# Varying a nanobody against a GIY-YIG domain protein

The target is a GIY-YIG domain-containing protein, possibly represented here by a single domain.

Target sequence: MKGTYVILLECLKNCKLSIGSLGEVSFKKGYYAYVGSAMNNLEKRLKRHLLKDKKVFWHIDYLTTSGNFIIRRIFIKISNRKEEDKVAGILEKEFSYIIRFGSSDSKNRSHLFIIKKVDNLIKILKNLGFMELDMKSFAAAEE

Starting nanobody (VHH): QVQLVESGGGLVQPGRSLRLSCAASGYISSDELMAWYRQAPGKQRELVASIFSLGFAAYADSVKGRFTISRDNGKNTVYLQMNSLKPEDTAVYYCNVGNKKYWGQGTQVTVSS

Backbone model:
């Protein structure tokens, strides 16, 4: 399955993290939305993001392995087309962002957004055709 | 050729439960998305629930917390447990495999006092 995804993360405490080539980035307690895509295996990609012990490869891996970010919700859109940049461009108009995060291969300014009102994010994603995954079903399938 | 056979529909009172099953015959890839859709009279067919090969699921807002999708990959079967049924759940329910590729004949679910 191919698709685009948005991961809602919670930063538990104010922190500073070294994010590869971005250097040191400050994060405030609160919510962040990461936009990505999987053009090979969406399900395996999402399972990898949920792992807390993994070799760091993407910018988001610095967050998910830090112990200070929790993945709270996942939204997906199944599509053979890579829509990551389109979605990031829409969110850029509505939310503040961490500049150059996850966007080295993109014309967008960022793929990581600061979310003050989660309901606003959900409205936008539903209008774009995203569905929310049941996080309980994912944990149950980890057998 | 793949055939989908749904079962478990019927007439029930509000607040009761039904369990739908759909068995696939023929060869289907283990990576296939399985889903339940429904269509009420005069409305468009809508997604109720999806389940992926590795087991994560998505639900329509109208059924979250009441319906549970599950699958048995060894039997190529998908289930829909429907609890706390409401009159608004009245529809023909369709089994789907392969993201709109294969469809069952549908099974009627009617919730009425």

Numbering runs sequentially along each chain, with no antibody scheme. The target's site comprises helical residues E43, K44, L46, K47, K126, S137 and F138, strand residues I76 and I78, and loop residues M1 and M131 to D134.

Nothing is assayed: all structures and effects on binding are computed. Every change is to the binder, and each mutant is built on and compared with the parent, the best design so far.

## 1. F52I, S53A, L54F

In CDR2, F52 lies against target M1, E43, I76 and I78. S53 and the L54 backbone hydrogen-bond to target E43, and L54 also touches K47. Judged against the parent, the mutant's predicted hold is far looser. No reliable pose emerges. Losing the ring at 52 or adding one at 54 may spoil the fit, but the changes cannot be separated.

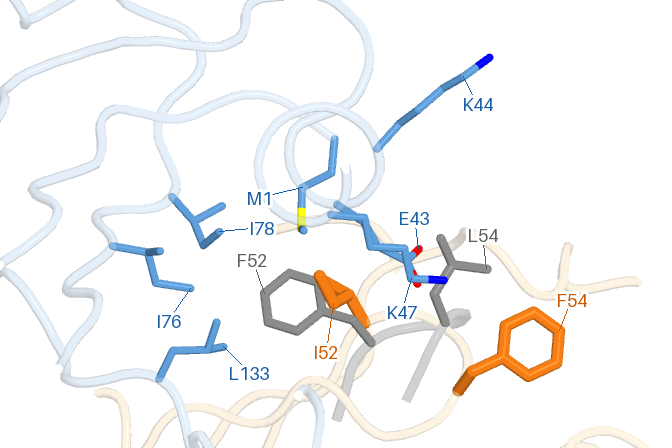
F52I and L54F near target M1, E43, K47, I76 and I78, with old side chains gray, new ones orange and target residues blue. Each close-up shows one of several predicted models, with close polar atoms joined by dashes; the text counts only contacts that most of the models share.

## 2. S53T, L54D, A58K

Binder S53 and L54 engage target E43, while A58, also in CDR2, rests against target M131 and L133. With these changes, predicted affinity falls sharply, and the pose is uncertain. Aspartate might repel E43, and lysine might fit poorly against two hydrophobic residues.

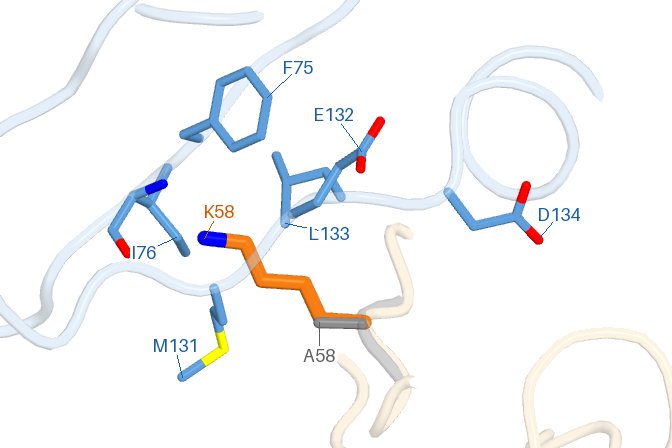
A58K, overlaid on the parent's pose, near target M131, E132, L133 and D134.

## 3. S53G

This removes the binder hydroxyl that bonds to target E43. The computed binding call is no change. G53 bonds to E43 through its backbone, suggesting that the hydroxyl is dispensable. The starting design remains the parent.

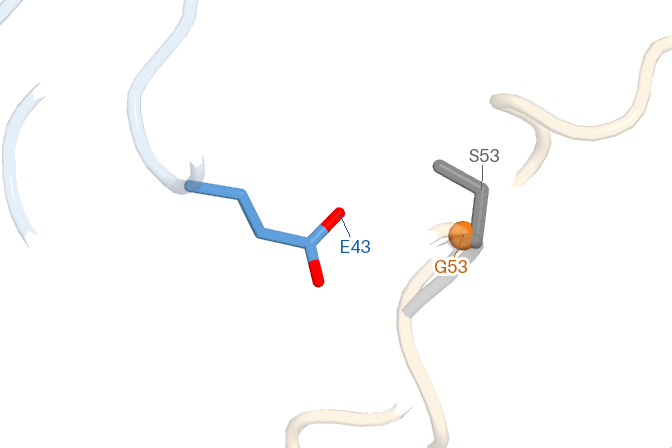
S53G beside target E43.

## 4. F56L

In CDR2, F56 touches target E43, L46, L133 and F138. Modelled binding strength is higher than the parent's. L56 keeps the E43 and F138 contacts, gives up the others and adds a backbone hydrogen bond to E43. Binder L33 now reaches target I78, and binder F52 reaches target L42. A smaller, still hydrophobic side chain may let the loop settle better. F56L is carried forward.

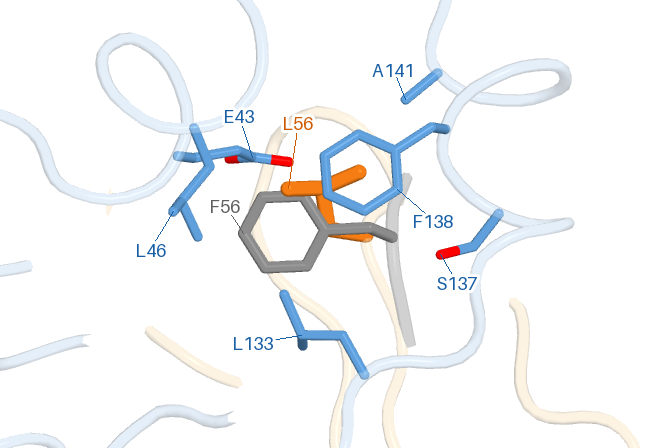
F56L among target E43, L46, L133 and F138.

## 5. S30T, A57T, N99Y

S30 in CDR1 makes no lasting contact, the A57 backbone in CDR2 bonds to target D134 and S137, and N99 in CDR3 grazes target M1 and I78. The predicted hold is neither firmer nor looser. T57 keeps both bonds and leans on S137, and Y99 meets M1 and I78 more fully, but binder L33 loses I78. These shifts may cancel, and the parent stays.

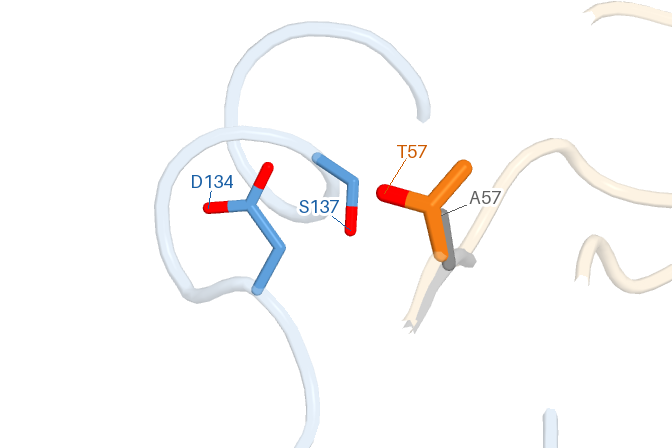
A57T beside target D134 and S137.

## 6. A57T

Here A57, whose backbone bonds to target D134 and S137, changes alone. Predicted affinity holds. T57 retains the bonds, which need no particular side chain, and touches S137. Binder L33 loses target M1, binder F52 loses target L42, and binder L56 loses its bond to target E43. Threonine appears merely tolerated, and the parent stays.

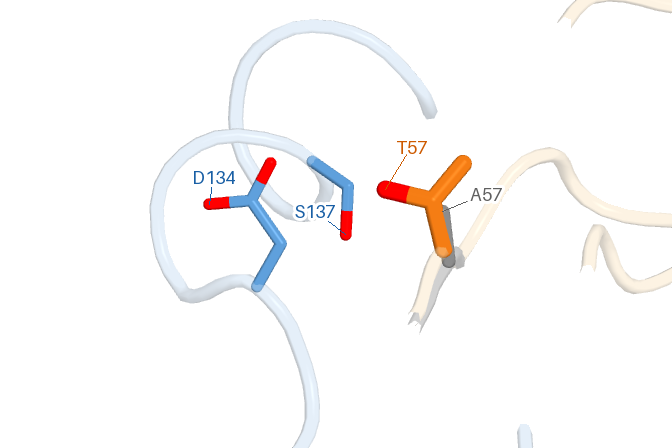
A57T with target D134 and S137.

## 7. G55F

G55 in CDR2 bonds to target E43 through its backbone. The computed call is a large loss. The pose shifts: F55 trades E43 for a backbone bond to target F138 and contact with A141. Other contacts form, including a backbone bond from binder Y59 to target E132, but binder L33 loses target M1 and I78. The loop probably needs glycine's small size or backbone freedom to fit around E43.

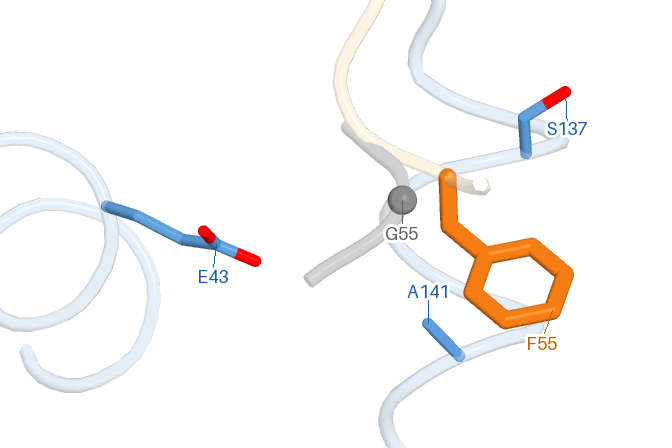
G55F near target E43, S137 and A141.

## 8. S53L

Leucine replaces the binder serine that bonds to target E43. Modelled binding strength is about level with the parent's. L53 only brushes E43, and binder L33 loses target M1. As with glycine, the hydroxyl seems expendable. The parent stays.

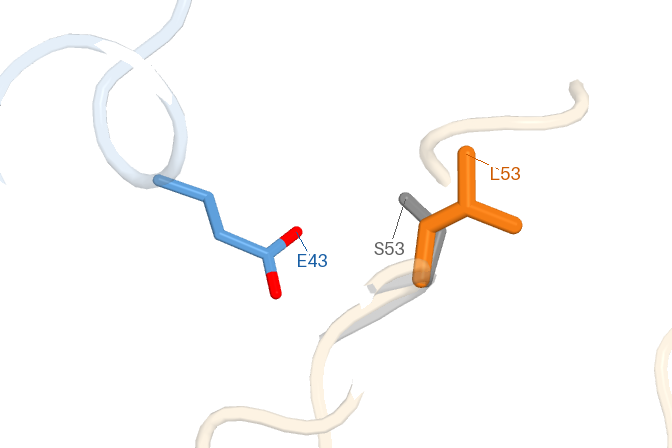
S53L next to target E43.

## 9. L33Y, A57T, N99Y

L33 in CDR1 touches target M1 and I78, which binder N99 only skims, and the A57 backbone bonds to target D134 and S137. The predicted hold is firmer. Y33 covers M1 and I78, Y99 meets I78, and T57 adds side-chain contact with S137. Binder L54 gains a backbone bond to target K47, while binder F52 loses target L42.

Comparison with mutant 5 points toward L33Y, whose broad ring may suit this hydrophobic patch, though it may depend on the accompanying changes. All three enter the new parent.

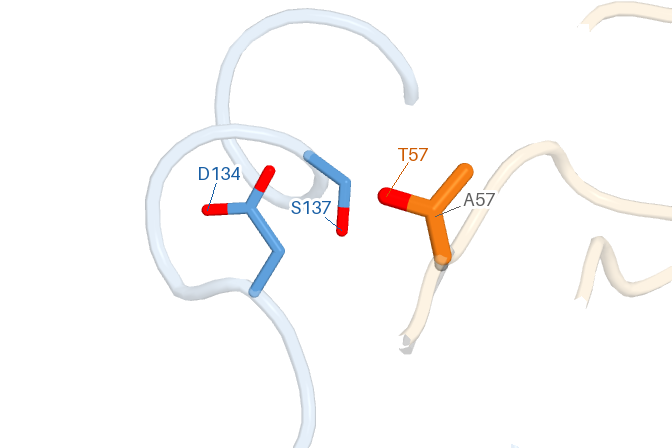
A57T alongside target D134 and S137.

## 10. Y33E, G55P, Y99H

Binder Y33 covers target M1 and I78, binder Y99 touches I78, and the G55 backbone bonds to target E43. Predicted affinity drops steeply, with no dependable pose. Proline lacks an amide hydrogen to offer E43, and glutamate and histidine are more polar partners for the hydrophobic patch. Any of these could contribute.

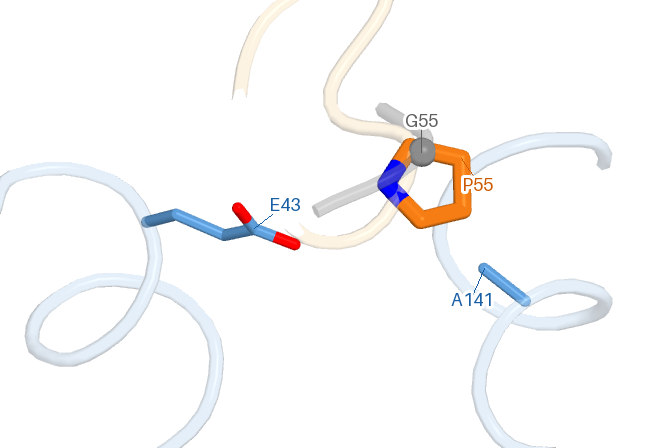
G55P near target E43 and A141.

## 11. I28T, S29G, S53L

I28 and S29 in CDR1 have no persistent contacts, while S53 now bonds to target E43 through both side chain and backbone. The computed call is a gain. L53 keeps the backbone bond, and T28 and G29 stay off the target. Binder E32 newly touches target M1 and hydrogen-bonds to its backbone. Since S53L alone was neutral earlier, CDR1 may be repositioning, but no single change can be credited. This mutant becomes the parent.

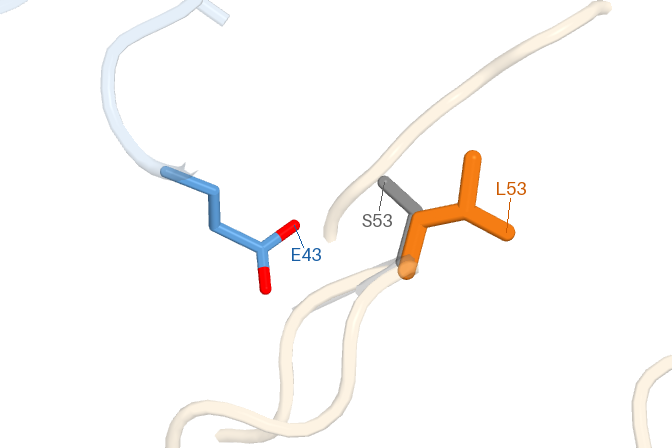
S53L alongside target E43.

## 12. K100L

K100 in CDR3 has no regular contact with the target. Modelled binding strength is level with the parent's. Leucine finds no partner either, which probably explains the indifference. The parent stays.

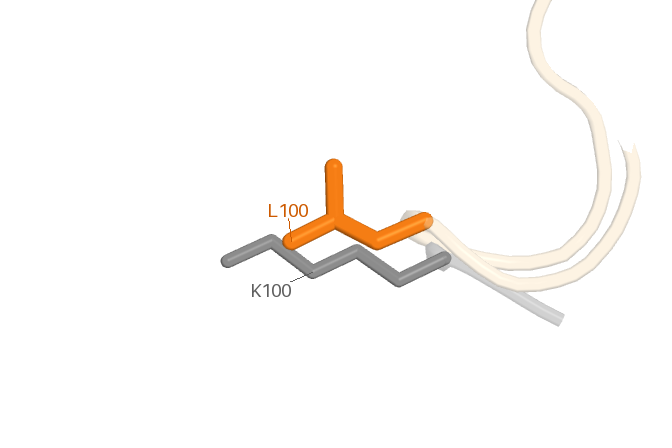
K100L, with no target residue near enough to draw.

## 13. Y33G, L54F, L56V

Binder Y33 covers target M1 and I78. L54 touches target E43 and K44, L56 touches target E43, K47 and F138, and both bond to E43 through their backbones. The predicted hold is much looser, and the mutant cannot be placed reliably. Glycine removes the ring, valine shortens the reach and phenylalanine may crowd the helix, but their shares are unknown.

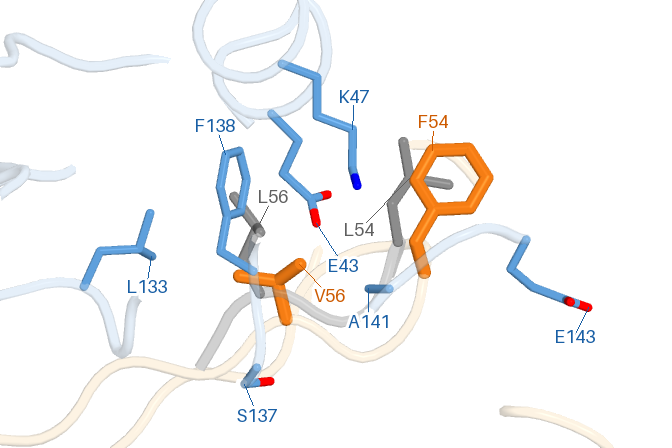
L56V and L54F near target E43, K47, L133 and F138.

## 14. S30T

Binder S30 makes no sustained contact with the target. With threonine, predicted affinity holds. T30 also stays clear, so its extra methyl presumably has nothing to meet. The parent stays.

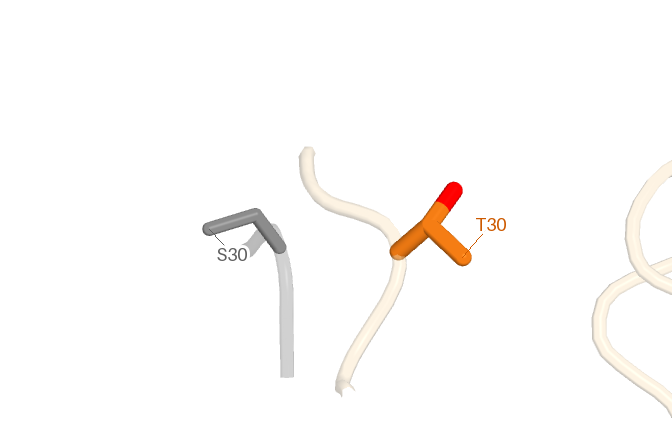
S30T, with no target residue within drawing range.

## 15. D31F, F52Y, A58N

D31 in CDR1 lacks a steady partner. Binder F52 contacts target M1, E43, I76 and I78, and binder A58 contacts target M131 and L133. The computed call is a heavy loss, without a trustworthy pose. Polar groups at 52 and 58 may be costly to bury, though D31F could also matter.

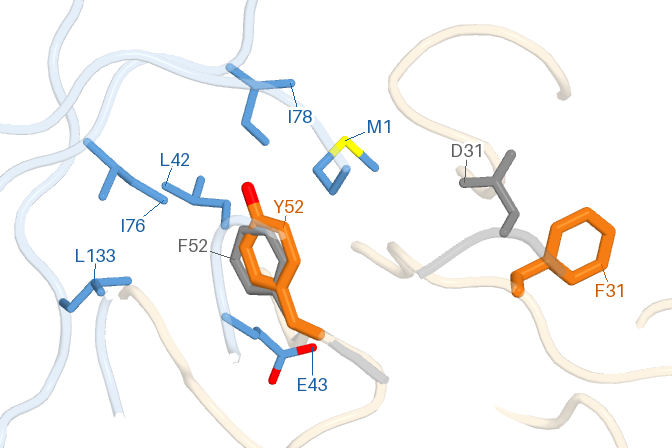
F52Y and D31F, overlaid on the parent's pose, near target M1, E43, I76 and I78.

## 16. F52Y, L56E, Y59F

Binder F52 sits among target M1, E43, I76 and I78, L56 touches target E43, K47 and F138, and Y59 in CDR2 lies against target D134. Modelled binding strength is far below the parent's, and the pose is unresolved. F52Y recurs from mutant 15, making it suspect, but glutamate beside E43 could also be responsible, and Y59F is never tested alone.

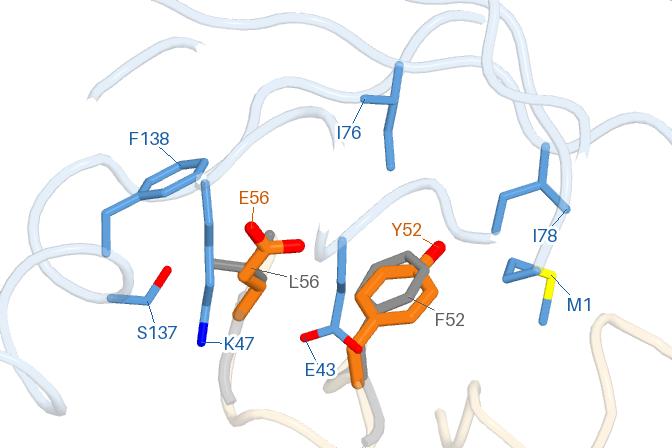
F52Y and L56E, overlaid on the parent's pose, near target E43, K47, I76, I78 and F138.

## The resulting design

Mutant 11 is the best overall, carrying I28T, S29G, L33Y, S53L, F56L, A57T and N99Y. It is predicted to bind far better than the start, with a confidently modelled interface.

Final sequence: QVQLVESGGGLVQPGRSLRLSCAASGYTGSDEYMAWYRQAPGKQRELVASIFLLGLTAYADSVKGRFTISRDNGKNTVYLQMNSLKPEDTAVYYCNVGYKKYWGQGTQVTVSS

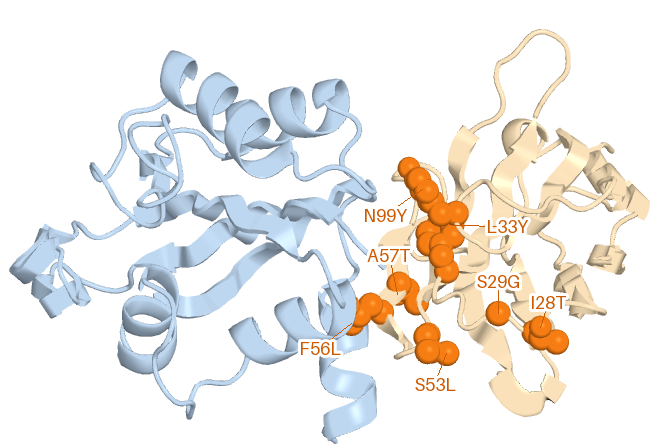
The final complex, with the target pale blue, the binder pale orange and side chains that differ from the start as orange spheres.

## What the predictions favor

CDR2 carries the interface, with the backbone of binder residues 53 to 56 hydrogen-bonding to target E43. The predictions favor glycine at 55 and leucine over phenylalanine at 56. Position 53 accepts serine, glycine or leucine. Position 57 accepts alanine or threonine, its backbone bonding to target D134 and S137.

The favored design meets target M1 and I78 with aromatic side chains: binder F52 and Y33 touch both, and Y99 touches I78. Binder E32 bonds to the M1 backbone, L54 lies along the target's E43 helix, and small A58 fits against target M131 and L133. Binder Y59 contacts target D134, while framework D61 and K64 form salt bridges with target K126 and E132, respectively, though neither bridge is tested.

The clearest thing to avoid is a bulky residue at 55. Replacing F52, L54 or A58, removing the ring at 33, or putting valine or glutamate at 56 also accompanies large predicted losses, but only in combinations. The changes tried at 30 and 100, away from the target, offer no predicted benefit.